The site on this SUKH-4 immunity protein, part of a toxin-antitoxin system from Pseudonocardiaceae, posed a problem of mixed chemistry. Its helices, strands and loops placed acidic and basic side chains among nonpolar ones, so a binder had to cover greasy surface without burying charges that lacked a partner. The binder here was a 124-residue nanobody, and its starting sequence had no reliably modelled position on the target. All structures were computed, and the effect of each substitution was inferred from the predicted interface rather than measured.

Target sequence: MARLATALHETGLDPGEVLDECYGVEFPREFFVLAEADPTLLFDVTNQPWKLALPHPPATAAPMAALEREIFSRDGDLLPLGRCLDIDAGFGGLFLCYRLTDLAADRTTVYSVEQHPTATSPIVPRADSLLAALHEHHTAHLARTAAEDRRTAASGEDTRLARKYLTRIAELRRRVSARGRG

Starting nanobody: EVQLVESGGGLVQPGGSLRLSCAASGRTSGVIDMGWYRQAPGKGRELVAGIKAGDGSTGYADSVKGRFTISRDNAKNTLYLQMNSLRPEDTAVYYCAFDVVRIVGDRFRLDTYWGQGTLVTVSS

Computed backbone of the complex, before any changes:
């Protein structure tokens, strides 16, 4: 995979063509809409597929390559896209993933899996699309930060930032819908 | 801004026990996951045990299940690894790591902090 991806980059294929050659599936339009706008709406993006798709991919946390390998070892059909907070268990890292077999069938269901998964760690469907999963995630995050601010009489900085993320995600979802199948 | 210091390593005979400690200092707000990793000579760093800050759930590598126990003392900001029934293959430098969420500028960031490591040698 990596050697083929390097050769394809050298041929000058566009990002969608590179991803198709490397993964054997067409990536959904929402992935490119997010890539164009701001992939850091995921708190920490994976190396792949972003490095295959973008000339200037966002920086990733070290050691993201090891974390990606752990997800692959749990289930090789998973394609991790980035990390988000584990809202259900307080602040915690979850990977959001497509499944390659779903993408091949034109389905964009997004799953979550804990970081450092074991063989039995749950793989949980979250939403029908990446932007829907992010919208759900940040809706829950906003609600949690607002409740925490009321409980502690805090300044509301976290709540303001969470609302800003949600607003941006909602805007991107409208752009995907306005572009039709694109 | 989180400093982690491991202690408790040493030389021990097979079948013995050690307890590792990881003292955390600095800004510890926003910690989401804490864990112990190890690196044997000539090998990569591997996860040994982890504990989530939110619900306290734990996970272990298959090679240590039933022998090692991770725990924490929130009052002391200290993470522990109790290692029992030690084997020569447990010989490694052990590191603690904390995953922390920060706000940097106008964004959330997820950062990982590491300690310096503590050597565990299991040998006759």

Residues are numbered sequentially along each chain, without an antibody numbering scheme.

## Gly50Leu and Asp55Gly

This pair of CDR2 substitutions was predicted to improve binding. The nanobody now settled into a defined position, with its Leu50 against the target's His116, while Gly55 made no persistent contact. Leucine offered the histidine ring a nonpolar surface that glycine could not, and removing Asp55 may have eased the approach to a site rich in acids. Neither effect was tested separately. The mutant became the working design.

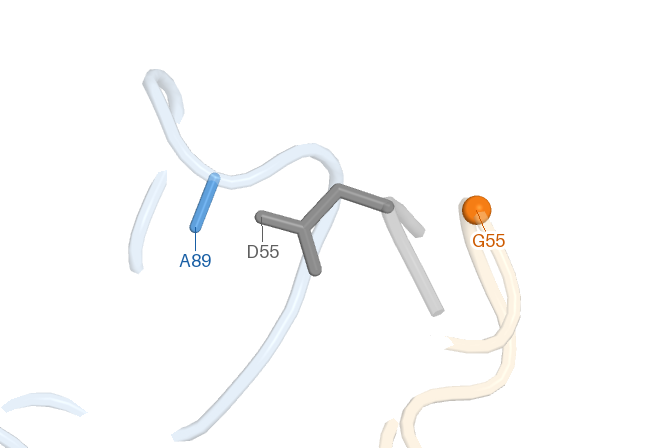
Asp55Gly near the target's Ala89, with the old side chain in gray, the new one in orange and target residues in blue, as in all the close-ups. Only one of the repeated predictions is pictured each time, with dashes for its possible hydrogen bonds; the discussion ignores those that don't recur across predictions.

## Ile103Lys

Replacing Ile103 in CDR3 with lysine gave a predicted loss. The isoleucine had rested against the target's Glu157, Asp158 and Leu161, and without it the nanobody could no longer be placed with confidence. Two nearby acids might have seemed to invite a positive charge, but the result suggested that branched, nonpolar packing against this helical surface mattered more. Ile103 was retained.

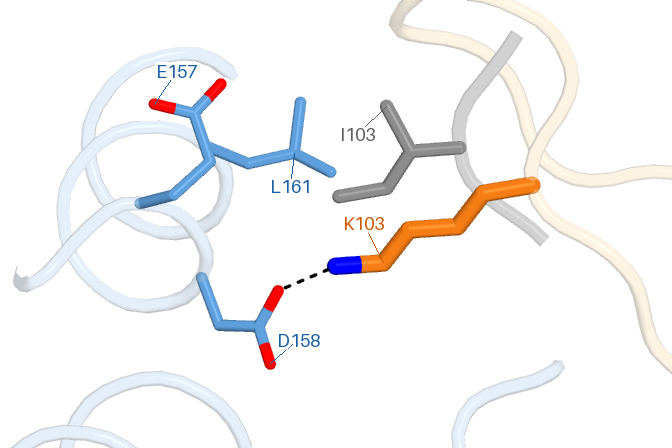
Ile103Lys beside the target's Glu157, Asp158 and Leu161.

## Asp99Glu and Phe108Arg

Predicted affinity increased with these two CDR3 substitutions. Asp99 had hydrogen-bonded to the target's Gln115, and the longer Glu99 reached His116 as well. Phe108 had lain among the target's Phe43, His141, Asp158, Leu161, Ala162 and Tyr165. Arg108 packed against Leu85, His141 and Leu161, formed a salt bridge with Asp158 and hydrogen-bonded to the backbones of Leu85 and Asp158. The bond from its own backbone to Tyr165 survived. Arginine plausibly suited this spot because it combines a nonpolar stem with a charged tip.

The nanobody also shifted. Its Tyr37 left the target's His116, its Lys52 bonded to the backbone of Gln115, the backbone of its Asp106 bonded to Tyr165, and its Arg107 paired with Asp38. The gain could not be assigned to either substitution alone, and both were carried forward.

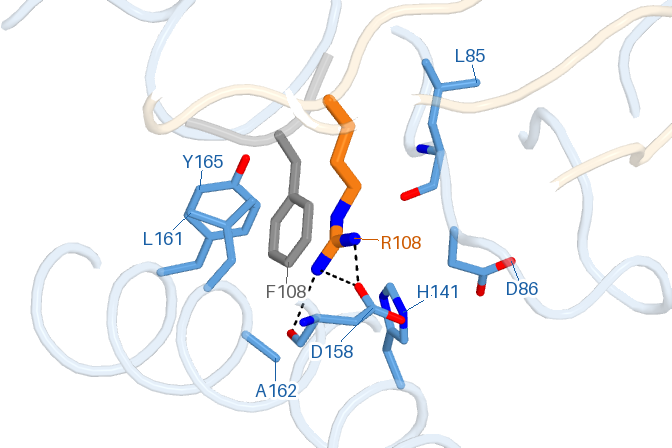
Phe108Arg among target residues including Leu85, His141, Asp158, Leu161 and Tyr165.

## Leu110Gly

A predicted gain followed the CDR3 substitution Leu110Gly. The leucine had packed against the target's Arg83 and Leu85, which glycine only grazed. The binder's Glu99, however, exchanged its hydrogen bond to His116 for a salt bridge with Arg83. The target's His116 in turn gained a hydrogen bond from the binder's Asp33 and packing from Lys52. Removing the leucine may have cleared room for the new charge pair, or let the loop adopt a better shape. Gly110 joined the working design.

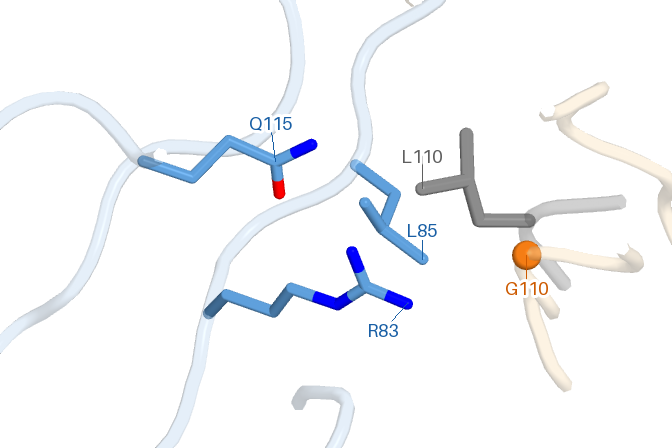
Leu110Gly near the target's Arg83, Leu85 and Gln115.

## Ile32Phe and Leu50Ile

Together, Ile32Phe in CDR1 and Leu50Ile in CDR2 were predicted to impair binding. Ile32 had sat against the target's Gly92, whereas Phe32 lay against Leu85 and Gln115. Ile50 touched the target's His116, as leucine had. Two hydrogen bonds disappeared, from the binder's Asp33 to His116 and from its Lys52 to the backbone of Gln115. The larger ring may have disturbed these neighbours, although the altered branching at position 50 could also have contributed. Neither substitution was kept.

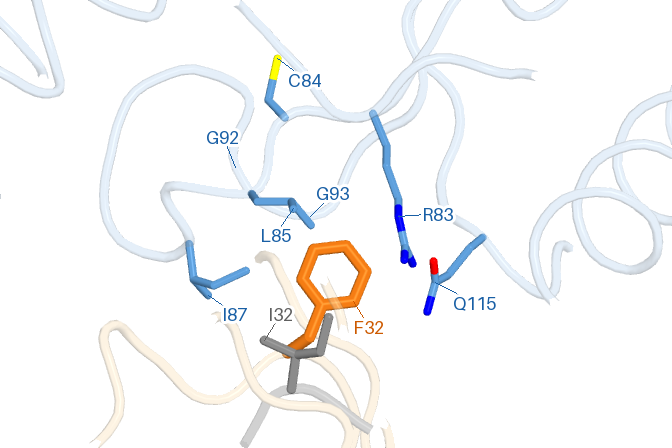
Ile32Phe with target residues including Leu85, Gly92 and Gln115.

## Glu99Tyr and Arg108Pro

This CDR3 double mutant showed a large predicted loss. No credible arrangement of the complex remained. Glu99 had held the target's Arg83 and Gln115, while Arg108 had engaged Leu85, His141, Asp158, Leu161 and Tyr165. Tyrosine and proline could make neither salt bridge, and proline also lacks a backbone NH and restricts loop shape. Either substitution might have been enough, and the working design stayed as it was.

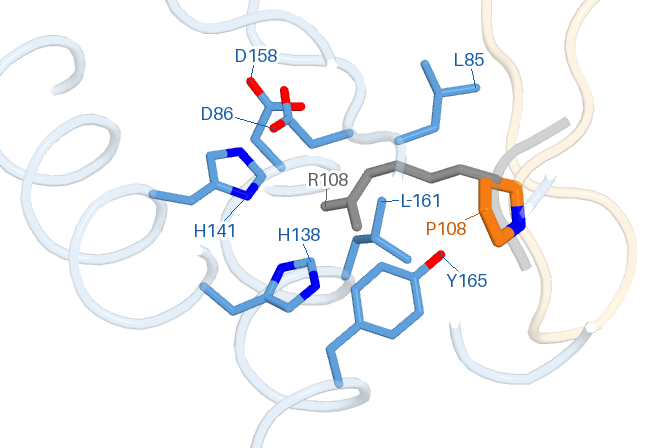
Arg108Pro among target residues including Leu85, His141, Asp158 and Tyr165.

## Val101Leu

Predicted affinity decreased sharply when Val101 in CDR3 became leucine. Valine had packed against the target's Leu85 and Ile87, and the mutant had no dependable binding position. Since both side chains are nonpolar, size or shape was the likely cause: the space beside this target loop may have had no room for another carbon. Valine stayed.

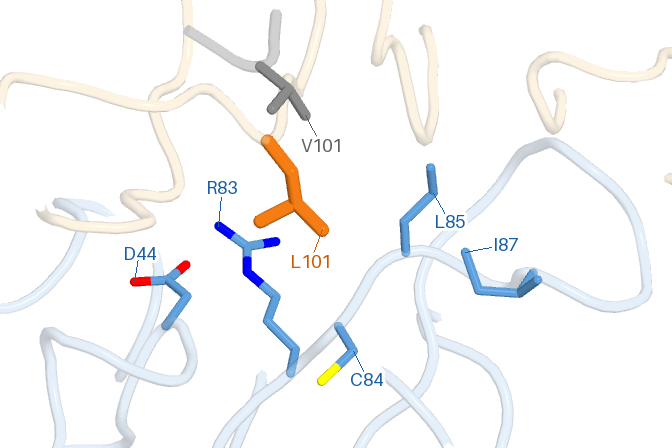
Val101Leu beside target residues including Leu85 and Ile87.

## Ile32Tyr

Tyrosine in place of Ile32 in CDR1 was predicted to impair binding. It kept the contact with the target's Gly92, added packing on Leu85 and hydrogen-bonded to Arg83. The binder's Glu99 also gained a bond to His116, and the backbone of its Gly110 gained one to Asp44. In exchange, Glu99 lost its salt bridge with Arg83, the binder's Asp33 lost His116, and its Gly54 lost a backbone-to-backbone bond with the target's Gly90. As with phenylalanine, an aromatic ring here seemed to disrupt the surrounding polar network. The mutant was set aside.

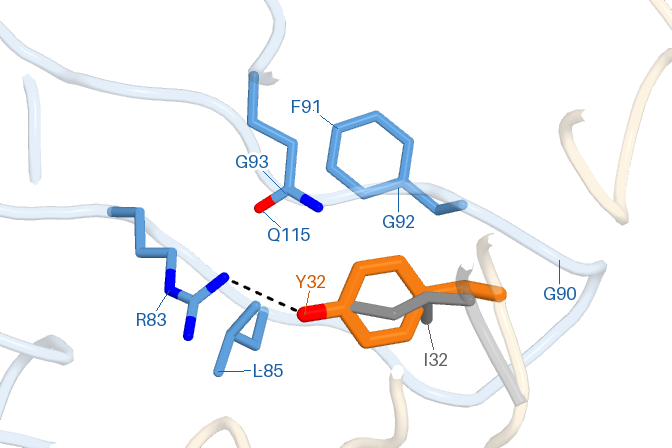
Ile32Tyr with target residues including Arg83, Leu85 and Gly92.

## Asp33Ala

The CDR1 substitution Asp33Ala brought a predicted loss. The aspartate had hydrogen-bonded to the target's Gln115 and His116, whereas alanine merely brushed His116. The binder's Glu99 took up bonding and packing with His116 but gave up its salt bridge with Arg83, and its Arg108 added packing on His141. This suggested a division of labour, in which Asp33 satisfied the histidine and left Glu99 free for the arginine. Asp33 was retained.

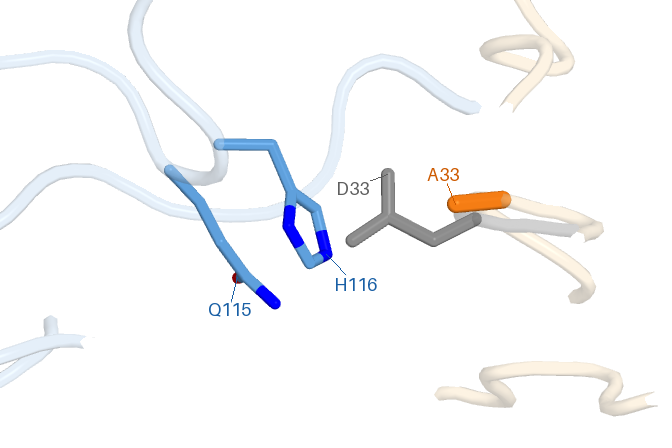
Asp33Ala beside the target's Gln115 and His116.

## Lys52Thr and Asp106Leu

Combining Lys52Thr in CDR2 with Asp106Leu in CDR3 was predicted to impair binding severely. Lys52 had paired with the target's Glu114, packed on His116 and bonded to the backbones of Gln115 and His116. Asp106 had formed salt bridges with the target's Lys164 and Arg168. With both charges gone, the nanobody's placement became uncertain. The loss of charge pairs in two separate loops was a likely cause, though their shares were unknown. Both substitutions were dropped.

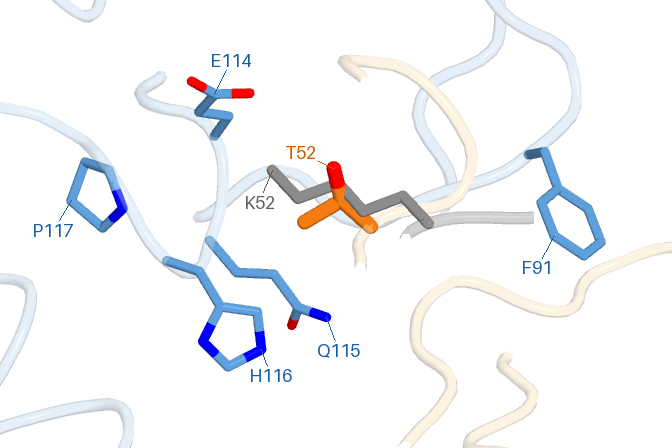
Lys52Thr near target residues including Glu114, Gln115 and His116.

## Ser29Arg

With arginine replacing Ser29 in CDR1, predicted affinity increased. Serine had made no lasting contact. Arg29 packed against the target's Ile87 and Glu148 and formed salt bridges with Asp88 and Asp149, while the binder's Arg108 added packing on His141. The long, positive side chain apparently reached an acidic patch between a loop and a helix without displacing existing partners. This mutant became the working design.

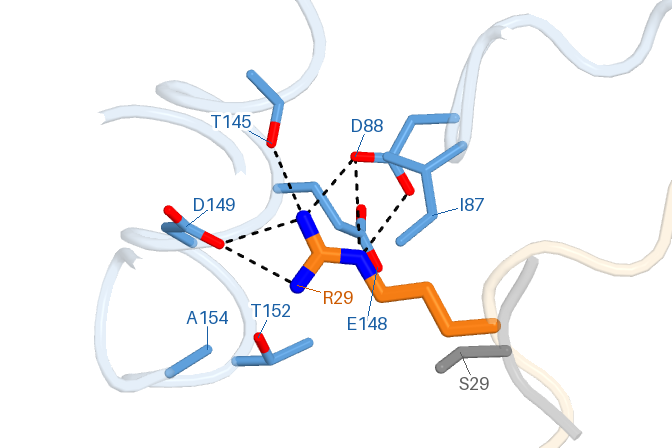
Ser29Arg near the target's Ile87, Asp88, Glu148 and Asp149, with the old binder laid onto the new pose.

## Ala53Gln and Val101Leu

A large predicted loss came from Ala53Gln in CDR2 together with Val101Leu in CDR3. Ala53 had lightly touched the target's Gly90, and Gln53 found no stable partner. Leu101 still lay against the target's Leu85, as valine had. However, the binder's Arg29 lost Asp88 and Glu148, and its Lys52 lost the bond to the backbone of His116. The outcome agreed with that of Val101Leu alone, though the glutamine may have added to it. Neither was carried forward.

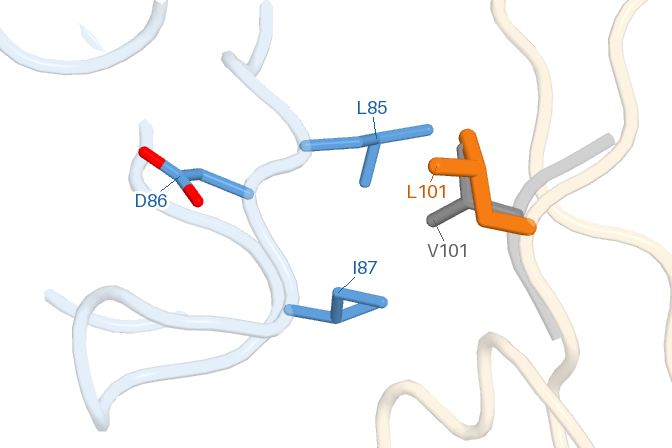
Val101Leu beside the target's Leu85, Asp86 and Ile87.

## Asp106Gly and Arg108Tyr

These two CDR3 substitutions lowered predicted affinity. Asp106 had paired with the target's Lys164 and bonded through its backbone to Tyr165, while Gly106 only skimmed Leu161 and Tyr165. Tyr108 preserved the arginine's packing and its hydrogen bonds to Tyr165 and the Asp158 backbone, and it added packing on Ile87 and Tyr165. It could not form the salt bridge with Asp158, which the binder's Arg29 took up. Broader packing apparently did not repay the removal of two charges, and the working design was unchanged.

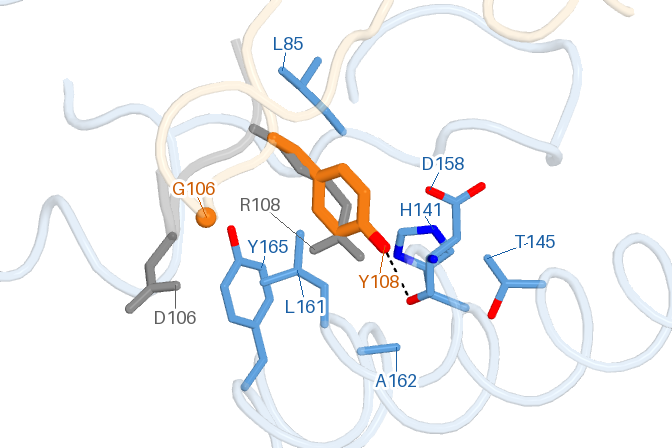
Arg108Tyr and Asp106Gly with target residues including His141, Asp158, Leu161 and Tyr165.

## Arg108Gly

On its own, Arg108Gly in CDR3 was predicted to impair binding greatly. It removed the side chain that had packed on the target's Leu85, His141 and Leu161 and paired with Asp158, and the complex no longer had a well-defined geometry. This pointed to position 108 as an anchor, although glycine may also have loosened the loop. Arginine was kept.

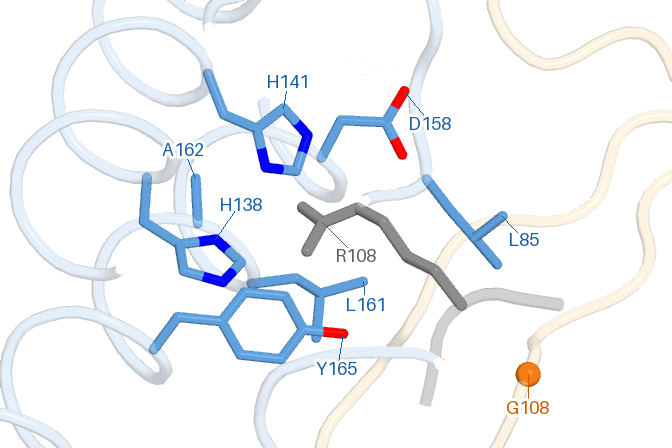
Arg108Gly among target residues including Leu85, His141, Asp158 and Leu161.

## Asp33Glu and Val101Ile

Predicted affinity decreased steeply with Asp33Glu in CDR1 and Val101Ile in CDR3. Glu33 kept the hydrogen bonds to the target's Gln115 and His116 and added packing on His116. Ile101 touched the target's Asp86 and Ile87 in addition to valine's partner, Leu85. These contacts did not explain the loss. Each side chain had grown by one carbon, so crowding was possible, as suspected for leucine at 101. The mutant was not adopted.

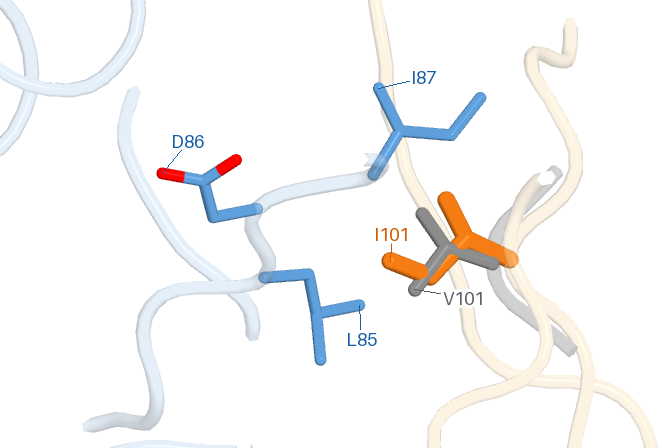
Val101Ile beside the target's Leu85, Asp86 and Ile87.

## Arg108Trp

Tryptophan in place of Arg108 in CDR3 produced a large predicted loss. It packed against the target's Phe43, Ile87, His141, Leu161, Ala162 and Tyr165 and kept the backbone bond to Tyr165, but it lost Leu85 and both polar links to Asp158. The binder's Arg27 and Arg29 paired with Asp158 instead, and its Arg107 stopped packing on the target's Thr40. Filling the space with nonpolar bulk seemed a poor substitute for arginine's mix of packing and charge. Arg108 remained.

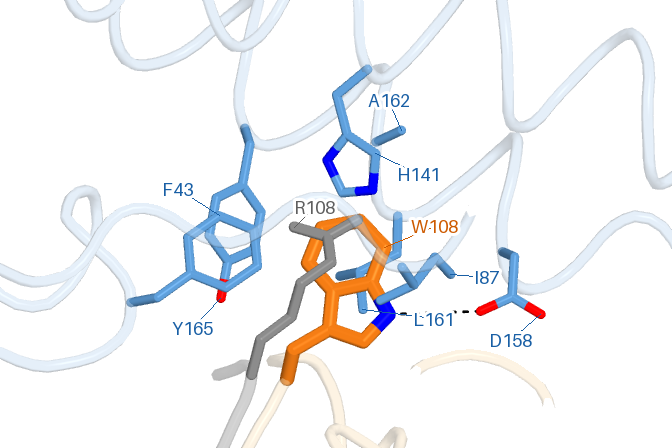
Arg108Trp among target residues including Phe43, His141, Asp158, Leu161 and Tyr165.

## What this target asked of a binder

The best design overall was the one reached with Ser29Arg, which also carried Gly50Leu, Asp55Gly, Asp99Glu, Phe108Arg and Leu110Gly. It was predicted to bind far better than the starting nanobody, with moderate confidence in the modelled interface.

Final nanobody: EVQLVESGGGLVQPGGSLRLSCAASGRTRGVIDMGWYRQAPGKGRELVALIKAGGGSTGYADSVKGRFTISRDNAKNTLYLQMNSLRPEDTAVYYCAFEVVRIVGDRRRGDTYWGQGTLVTVSS

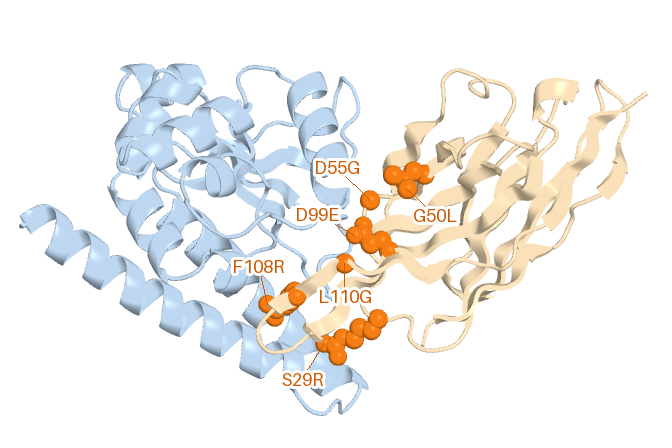
The whole final complex, with the target in pale blue, the binder in pale orange and the side chains that differ from the start as orange spheres.

The predictions favored charges matched to particular target residues. The clearest cases were the binder's Arg108, which reached Asp158 while packing on Leu85, His141 and Leu161, and its Arg29, which met Asp88 and Asp149. The binder's Asp33 served Gln115 and His116, and its Glu99 paired with Arg83, apparently helped by glycine at 110. Its Lys52 and Asp106 paired with Glu114 and Lys164, though they were changed only alongside other residues. Its Arg107 met Asp38 but was never varied.

Between these charges, the predictions favored modest aliphatic side chains on the binder: Ile32 against the target's Gly92, Val101 against Leu85, Ile103 against Leu161 and, less certainly, Leu50 against His116. They disfavored aromatic rings at 32, anything larger than valine among the residues tried at 101, lysine at 103, alanine at 33 and replacement of arginine at 108. Extra contacts tended not to help when they cost an established salt bridge or hydrogen bond.